The target is an addiction module antidote protein of the HigA family, from Alphaproteobacteria.

Target sequence: MAIQLHSTFAVHPGAWLRDELVTPKDLSVTALAEALGVTRQAASNLLNGKAGVSAEMAIRFEKLFGVSADTLMRMQARHDLSKARAHEQDITVRPLAAA

Starting antibody Fv, with the heavy chain (HC) and light chain (LC) each numbered sequentially: VH: EVQLQESGPSLVKPSQTLSLTCSVTGDSTKILMWSWIRKFPGNKLEYMGYILFDGRTNYHPSLKSRISITRDTSKNQHYLQLSSVTTEDTATYYCANGMLSYWGEGTLVTVSA VL: DIVLTQSPATLSVTPGDSVSLSCRASQSVENYLHWYQQKSHESPRLLIKYASTRASGIPSRFSGSGSGTDFTLSINSVETEDFGMYFCQQDLSSPFTFGGGTKLEIK

Predicted starting complex, target first:
């Protein structure tokens, strides 16, 4: 079975959280930070894609919104891998099976 | 669709407590934050404060000693109390959701002897 | 407190004109700047959220731009129903604050 990369691999997990959870629930970033128990700057950096989703932050979102922390961590890993693959040719490694 | 409506007295005497009710109707299940805003004569808007779904509040510092925002989730109502009012508290009072995308119709409260 | 300064205070135009309204913040509000319209005897109406995103049901002639401290609301080809007050508002830092407003009036 062929697996195709979807545009969701390029989506910042923080932007997804903003658009799918925070904005529909009508929370300001200040109120979100208060509800999550984090600093306003941490919440803003996440939602604007300046910071990734940490495991602790993923658990905070799970407790607040019911979204799976495991799903959030997988989204973060997919995003990170997608970015690395964009410059994959700069990552030089000789395959082991060269013999 | 969410509708908000303010209710309460239109005239309050100085030194008394202004009490307003915001009644919410329609589908409000997605709304986690509720705001009170007032507009003074001369078109100046002031964000007074908010209450969150879990009861936490945040108040404008100039009002902190006089303001109380509370809620009754069983009635879908939020309340504003502003104590020790003066004529400078004369304004149109609005309730709104957290992103201020739903507003009540507003109620004019005049503070006068 | 973050002060939002709107200019001009009044803007007199003829229907069909295109206009730009300015909002300047005393410190960065990032993209947490929102625009509202308020017509006489009505409640405020959200036009633009997060500096540049039109709210649901807002005509495409309204657009917003800017980030940080300098923001602009643009109305392309003003219609007669657009006359009224326009306010910017920030919700990055408590206390949340509004600008002083710009009155858009018929020339």
């Amino acid at each position: 079975m062929a697996i195709q990369l979807h545009s969701t691999f390029a989506v910042h997990p923080g932007a997804w959280l903003r658009d799918e959870l925070v904005t529909p629930k009508d929370l300001s970033v200040t109120a979100l930070a208060e509800a999550l128990g984090v600093t306003r700057q941490a919440a803003s950096n996440l939602l604007n894609g300046k910071a990734g989703v940490s495991a602790e932050m993923a658990i905070r979102f799970e407790k607040l919104f019911g979204v799976s922390a495991d799903t959030l961590m997988r989204m973060q890993a997919r995003h990170d891998l997608s970015k690395a693959r964009a410059h994959e040719q700069d990552i030089t490694v000789r395959p082991l099976a060269a013999a | 669709e969410v509708q908000l409506q303010e209710s309460g007295p239109s005239l309050v005497k100085p030194s008394q407590t202004l009490s307003l009710t915001c009644s919410v109707t329609g589908d409000s299940t997605k709304i986690l934050m509720w705001s009170w805003i007032r507009k003074f004569p001369g078109n100046k808007l002031e964000y007074m404060g908010y209450i969150l779904f879990d009861g936490r509040t945040n108040y404008h510092p100039s009002l902190k000693s006089r303001i109380s925002i509370t809620r009754d989730t069983s009635k879908n109502q939020h309340y504003l109390q502003l104590s020790s009012v003066t004529t400078e508290d004369t304004a149109t009072y609005y309730c709104a959701n957290g992103m201020l995308s739903y507003w009540g119709e507003g109620t004019l409260v005049t503070v006068s002897a | 407190d973050i002060v939002l300064t709107q200019s001009p205070a009044t803007l007199s135009v003829t229907p069909g004109d295109s206009v730009s309204l300015s909002c300047r913040a005393s410190q960065s509000v990032e993209n947490y700047l929102h625009w509202y319209q308020q017509k006489s005897h009505e409640s405020p109406r959200l036009l633009i959220k997060y500096a540049s995103t039109r709210a649901s049901g807002i005509p495409s002639r309204f657009s917003g731009s800017g980030s940080g401290t300098d923001f602009t609301l643009s109305i392309n080809s003003v219609e007669t129903e657009d006359f009224g007050m326009y306010f910017c508002q920030q919700d990055l830092s408590s206390p949340f604050t509004f600008g002083g407003g710009t009155k858009l009036e018929i020339k």

All structures and changes in binding described here come from computation, not from measurement.

## Mutant 1: LC D91S

Should LC D91S be adopted, the target is predicted to be held more weakly than by the starting design, the initial reference. In CDR-L3, Asp91 rests against target Ser28, whereas the shorter serine only grazes target Ser28, Val29 and Thr30. HC Leu52 also loses contact with target Glu34. Serine probably fills the space beside Ser28 less well, and the reference is unchanged.

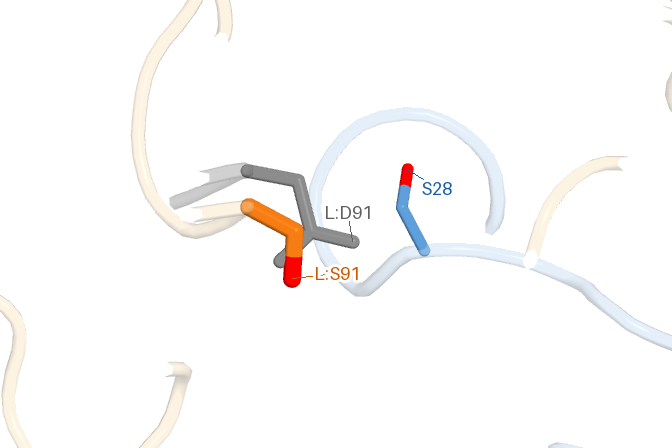
LC D91S beside target Ser28, with the old side chain in gray, the new one in orange and the target in blue. Each close-up shows one of several predicted models, with close polar atoms joined by dashes; the text follows the consensus of the predictions, so the two can differ.

## Mutant 2: HC M33Q and M99L

The HC M33Q/M99L mutant may well bind more tightly than the reference, according to the prediction. In CDR-H1, Met33 lies against target Leu27, Ser28 and Ala31. Glutamine trades this packing for hydrogen bonds to Ser28, including its backbone, which suits an amide facing a polar loop residue. In CDR-H3, Leu99 keeps methionine's contact with target Asp26 and adds a backbone hydrogen bond to it. HC Phe53 gains target Ala35, while HC Leu52 loses target Glu34. The contributions cannot be separated, and both mutations enter the reference.

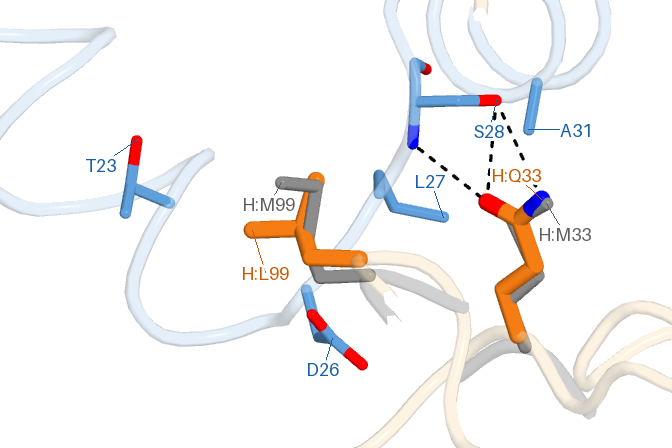
HC M33Q and M99L with target Thr23, Asp26, Leu27, Ser28 and Ala31.

## Mutant 3: LC Y50F and L92Y

Provided LC Y50F and L92Y are both present, the binder's hold is expected to tighten. Tyr50 in CDR-L2 only brushes target Thr23 and Leu27, and phenylalanine makes no lasting contact. In CDR-L3, Tyr92 retains leucine's backbone hydrogen bond to target Thr30 and its packing against target Arg40. It gives up a backbone bond to Arg40 but forms a hydrogen bond to target Gln41. A ring with a polar tip plausibly suits these long polar side chains, although neither mutation is tested separately. Both are carried forward.

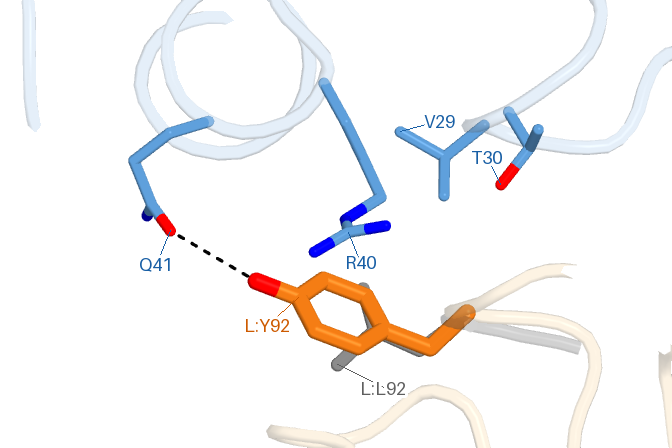
LC L92Y with target Val29, Thr30, Arg40 and Gln41.

## Mutant 4: HC N97L

With HC N97L adopted, the target should be held about equally tightly in the model. Asn97 in CDR-H3 touches and hydrogen-bonds to target Asp26, whereas leucine has no polar group to offer and hardly reaches it. Meanwhile, HC Asn58 gains a hydrogen bond to target Glu34, and HC Leu99 settles against target Leu27 and Ser28. These gains may offset the loss. The reference keeps Asn97.

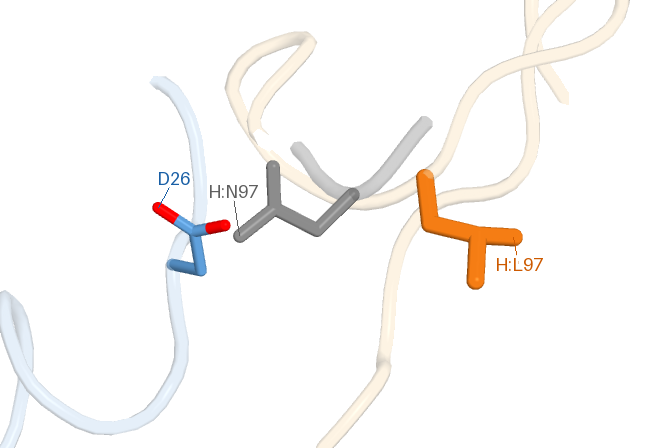
HC N97L beside target Asp26.

## Mutant 5: HC T29V and K30Y

The HC T29V/K30Y mutant is predicted to bind about as tightly as the reference. Both positions lie at the edge of the interface in CDR-H1. Thr29 skims target Lys25, and valine loses even that contact, while tyrosine at 30 stays as loosely associated with target Pro24 and Lys25 as lysine is. HC Phe53 loses target Ala35. Such marginal positions probably contribute little, and neither mutation is kept.

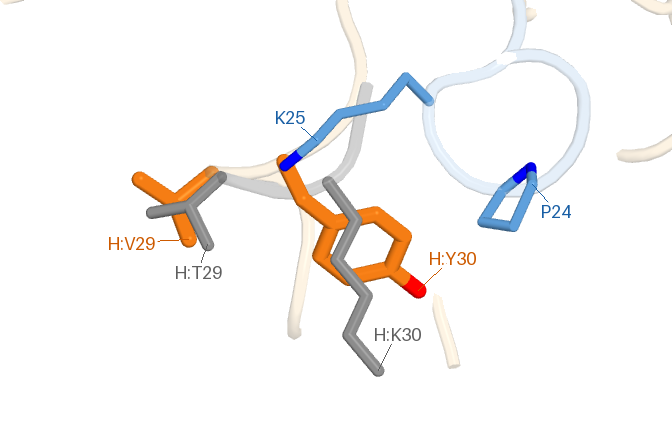
HC T29V and K30Y near target Pro24 and Lys25.

## Mutant 6: HC K30G and Q33R

With HC K30G and Q33R present, the predicted hold loosens greatly. Position 30 remains peripheral. Arg33 touches target Ser28 but replaces glutamine's hydrogen bonds there with one to the backbone of target Asp26. HC Leu52, HC Phe53 and LC Tyr32 lose packing against target Ala31, Ala35 and Ser44, respectively, although LC Glu30 gains a bond to target Asn48. The long, charged arginine may fit poorly, but the flexibility of glycine could also unsettle the loop. The pair is discarded.

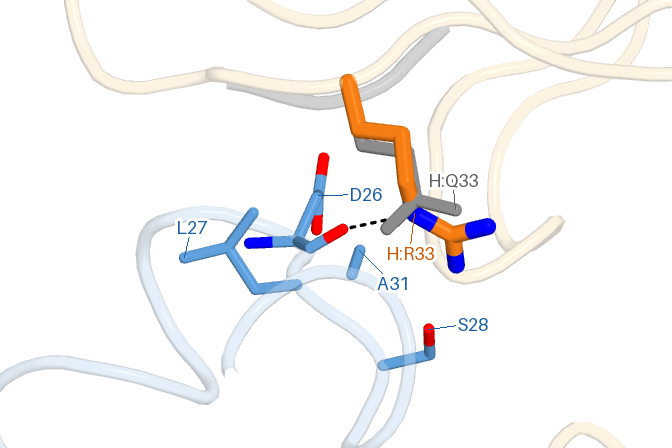
HC Q33R with target Asp26, Leu27, Ser28 and Ala31.

## Mutant 7: HC K30Y and L52F

Should HC K30Y and L52F be adopted, the modelled binding weakens. Tyr30 again makes only glancing contact. In CDR-H2, Leu52 sits against target Ala31, and phenylalanine extends this contact to target Leu27 and Ala35. HC Leu99 also reaches Leu27, but HC Phe53 loses Ala35 and HC Arg56 loses its bond to the backbone of target Glu34. Since K30Y is tolerated in mutant 5, the likelier cause is the ring at 52 displacing its neighbours from the target helix. The reference stands.

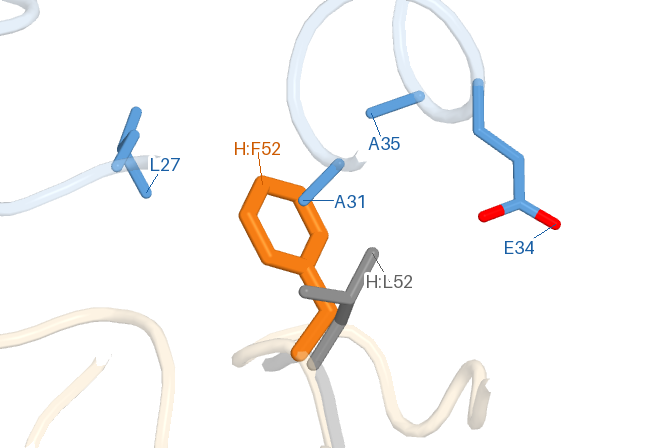
HC L52F with target Leu27, Ala31, Glu34 and Ala35.

## Mutant 8: HC Y50N and L99F

The HC Y50N/L99F mutant may well bind far less tightly than the reference, by prediction. Tyr50 in CDR-H2 covers target Ala31 and hydrogen-bonds to target Glu34, while asparagine, probably too short, does neither. Phe99 shifts its packing from target Asp26 to Thr23. The backbones of HC Leu32, Gln33 and Phe99 all gain bonds to Asp26, but Gln33 loses a bond to target Ser28. The new bonds apparently do not repay the losses, and neither mutation is retained.

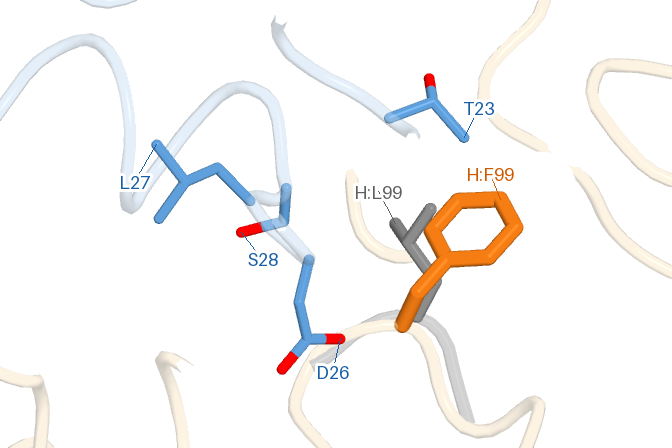
HC L99F with target Thr23, Asp26, Leu27 and Ser28.

## Mutant 9: HC T29E and Q33Y

When HC T29E and Q33Y are both present, the hold is expected to loosen sharply. Glu29 loses threonine's faint contact with target Lys25. Tyr33 preserves the hydrogen bonds to target Ser28 and adds packing against target Leu27 and Ala31. HC Leu52 moves from Ala31 to target Glu34, and HC Phe53 loses target Ala35. The contacts do not readily explain so large a drop, though crowding by the ring or the new charge at 29 could contribute. The reference keeps Thr29 and Gln33.

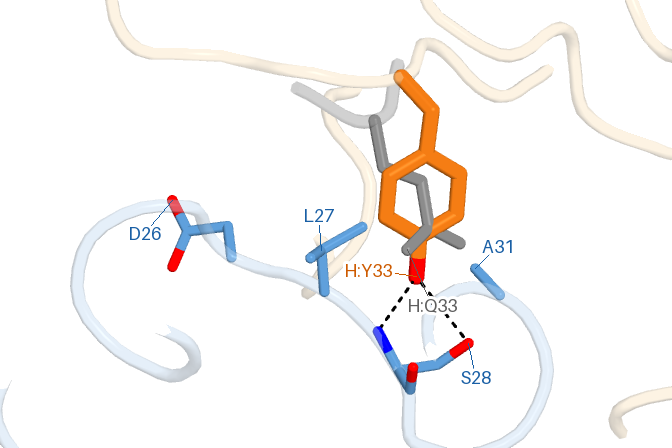
HC Q33Y with target Asp26, Leu27, Ser28 and Ala31.

## Mutant 10: HC L99F

Should HC L99F be adopted by itself, the target is predicted to be held more weakly. Like leucine, phenylalanine lies against target Asp26, and it also makes a backbone hydrogen bond there, so the contacts do not account for the result. A rigid ring may fit less well than an aliphatic chain. The decline is smaller than in mutant 8, suggesting that Y50N carries its own cost there. Leu99 stays.

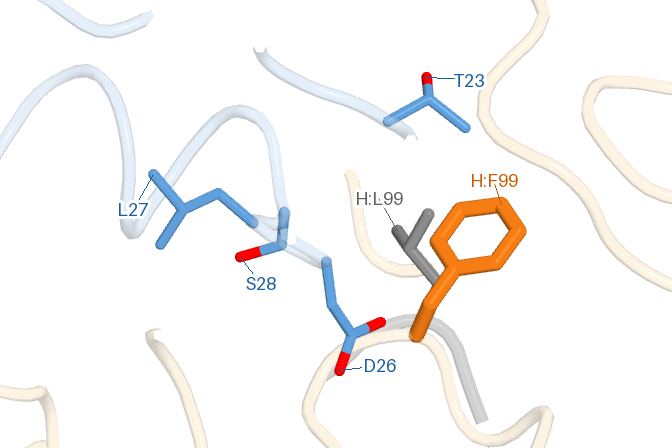
HC L99F beside target Thr23, Asp26, Leu27 and Ser28.

## Mutant 11: HC Q33M and L99V

The HC Q33M/L99V mutant is computed to bind less tightly than the reference. Restoring methionine brings back packing against target Leu27, Ser28 and Ala31 at the expense of the hydrogen bonds to Ser28. Val99 still touches target Asp26, while HC Phe53 loses target Ala35. The result agrees with mutant 2 in pointing to glutamine at 33, although the shorter valine may share responsibility. Neither mutation is carried forward.

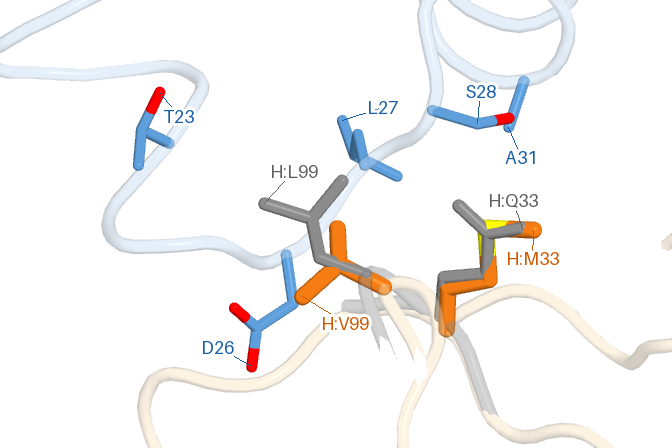
HC Q33M and L99V with target Thr23, Asp26, Leu27, Ser28 and Ala31.

## Mutant 12: HC L32P and R56E

With HC L32P and R56E present, the predicted hold loosens greatly, and the complex cannot be modelled reliably. In the reference, Leu32 in CDR-H1 lies against target Lys25 and Leu27 and makes a backbone-to-backbone hydrogen bond with Lys25. Arg56 in CDR-H2 rests on target Glu34 and bonds to its backbone. Proline lacks an amide hydrogen and constrains the loop, while glutamate would face a like charge. Either could be disruptive, and both are dropped.

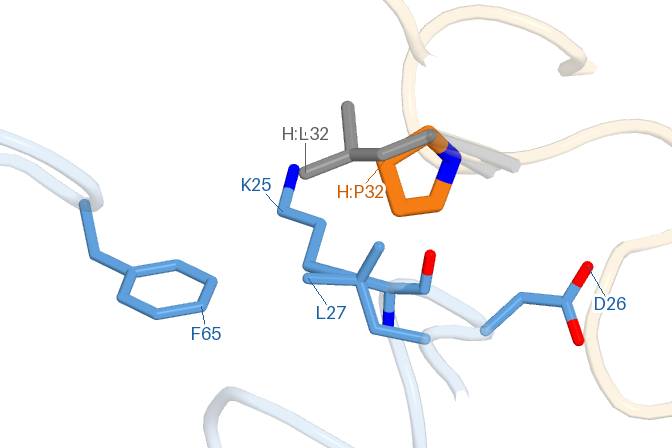
HC L32P, laid onto the reference pose, with target Lys25, Asp26, Leu27 and Phe65.

## Mutant 13: HC K30R and LC F96W

Should HC K30R and LC F96W be adopted, weaker binding is expected. HC Arg30 stays at the margin, near target Pro24 and Lys25. In CDR-L3, Trp96 meets target Ser28 and Thr30 just as phenylalanine does. However, LC Asp91 loses Ser28, LC Tyr92 loses its backbone bond to Thr30, and HC Phe53 loses target Ala35, with only HC Leu99 gaining contact, at Ser28. The larger indole may push its neighbours away, though its effect is not isolated. The reference is unchanged.

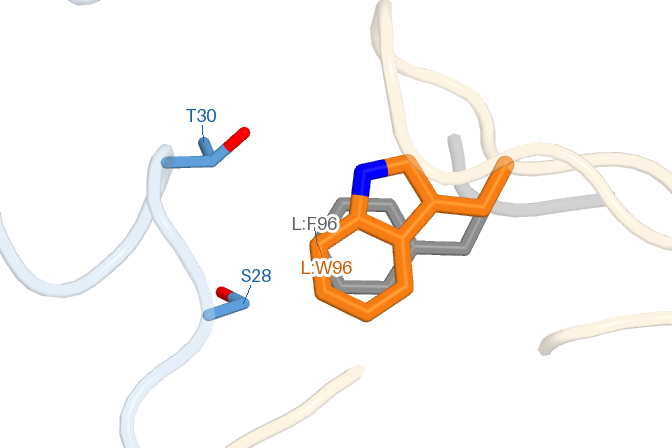
LC F96W with target Ser28 and Thr30.

## Mutant 14: HC L52F and LC F96D

The HC L52F/LC F96D mutant may well bind far less tightly, according to the model. HC Phe52 exchanges target Ala31 for Leu27 and Ala35, and HC Phe53 again loses Ala35. LC Asp96 abandons phenylalanine's contacts with target Ser28 and Thr30. HC Leu99 gains Leu27, and LC Asp91 gains a backbone bond to Thr30. The decline exceeds that of mutant 7, which shares L52F, suggesting that a small charged residue replaces the ring at 96 poorly. Neither mutation is kept.

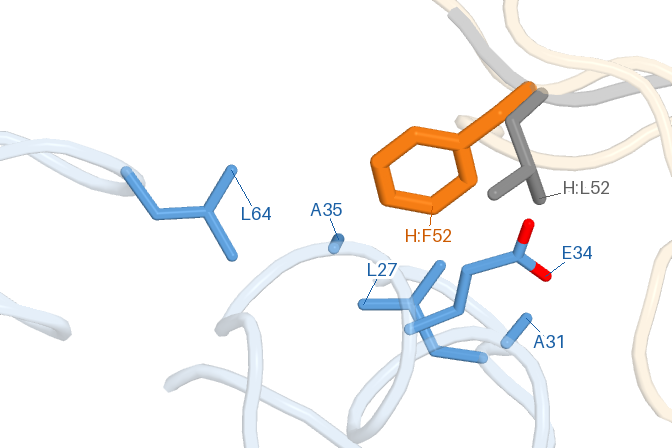
HC L52F with target Leu27, Ala31, Glu34, Ala35 and Leu64.

## Mutant 15: HC I31S

Provided HC I31S is present, the predicted hold on the target tightens. Ile31 in CDR-H1 presents only hydrocarbon to target Asp26. Serine keeps the contact and adds a hydrogen bond, as expected of a hydroxyl beside a carboxylate. HC Leu99 also gains packing against target Leu27 and Ser28. The gain belongs to this single mutation, probably through a better polar match, and the mutant becomes the reference.

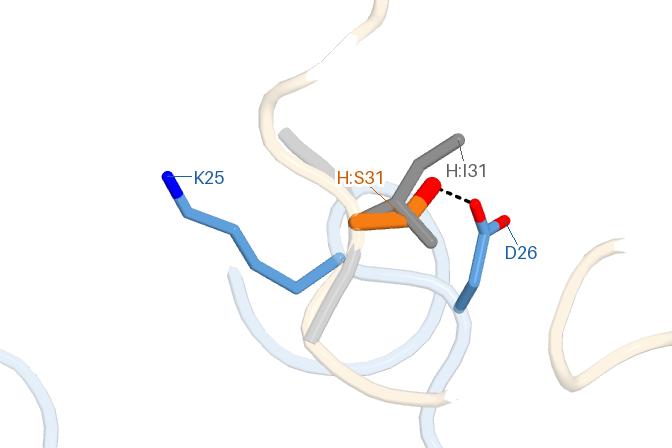
HC I31S with target Lys25 and Asp26.

## Mutant 16: HC G98D and LC N31D

Should HC G98D and LC N31D be adopted, the target is predicted to be held far more weakly, with no dependable binding arrangement emerging. In the reference, HC Gly98 in CDR-H3 lies close to target Asp26, and LC Asn31 in CDR-L1 hydrogen-bonds to target Asn48. Aspartate at 98 would add bulk and negative charge beside Asp26, while aspartate at 31 removes a side-chain hydrogen bond donor. Either could be responsible, and neither is retained.

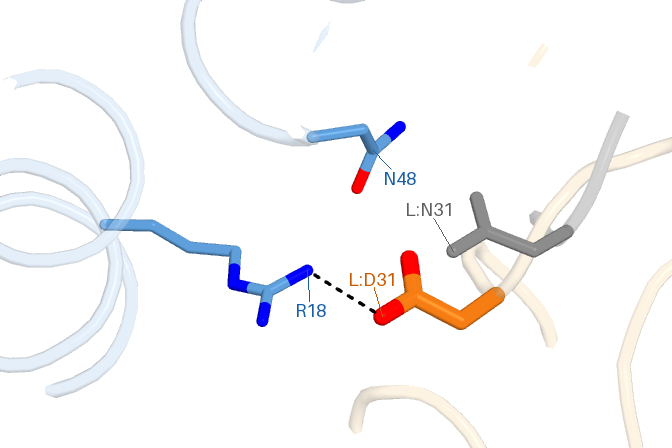
LC N31D with target Arg18 and Asn48.

## The final design and the target's preferences

Mutant 15 is the best design overall. It carries HC I31S, M33Q and M99L with LC Y50F and L92Y, and is predicted to bind far better than the starting design, through a confidently modelled interface.

Final sequence: VH: EVQLQESGPSLVKPSQTLSLTCSVTGDSTKSLQWSWIRKFPGNKLEYMGYILFDGRTNYHPSLKSRISITRDTSKNQHYLQLSSVTTEDTATYYCANGLLSYWGEGTLVTVSA VL: DIVLTQSPATLSVTPGDSVSLSCRASQSVENYLHWYQQKSHESPRLLIKFASTRASGIPSRFSGSGSGTDFTLSINSVETEDFGMYFCQQDYSSPFTFGGGTKLEIK

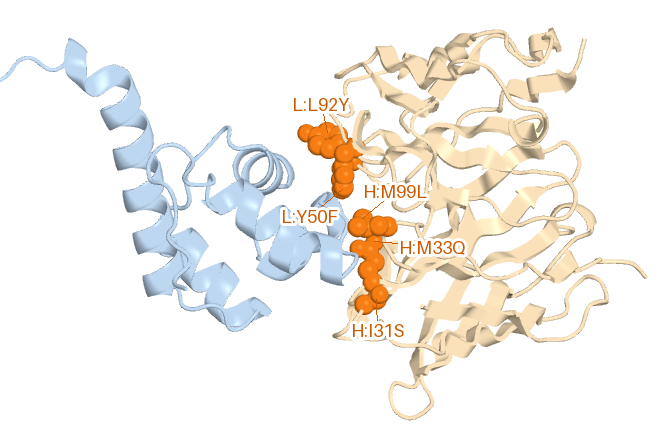
The final complex, with the target in pale blue, the binder in pale orange and the side chains that differ from the start as orange spheres.

The predictions favor close-fitting polar partners for the target's Asp26–Ser28 loop: a small hydroxyl at HC 31, an amide at HC 33, and leucine alongside at HC 99. HC Leu32 holds target Lys25 and Leu27, while HC Asn97 bonds to Asp26 but appears replaceable.

Along the target helix bearing Ala31, Glu34 and Ala35, they favor keeping HC Tyr50, Leu52, Phe53 and Arg56, which combine hydrophobic cover for the alanines with hydrogen bonds to the glutamate. On the light chain, the favored design has aspartate at 91 and phenylalanine at 96 against target Ser28, and tyrosine at 92 reaching Arg40 and Gln41. Polar side chains at LC 30–32 and 93 serve the target helix running from Arg40 to Asn48.

The predictions disfavor phenylalanine at HC 99 and serine at LC 91. On the less certain evidence of paired mutations, they also disfavor extra bulk at HC 33, HC 52 or LC 96, removal of the rings at HC 50 or LC 96, proline at HC 32, and acidic residues facing target Asp26 or Glu34. Added contacts appear to offer little when they displace neighbouring ones.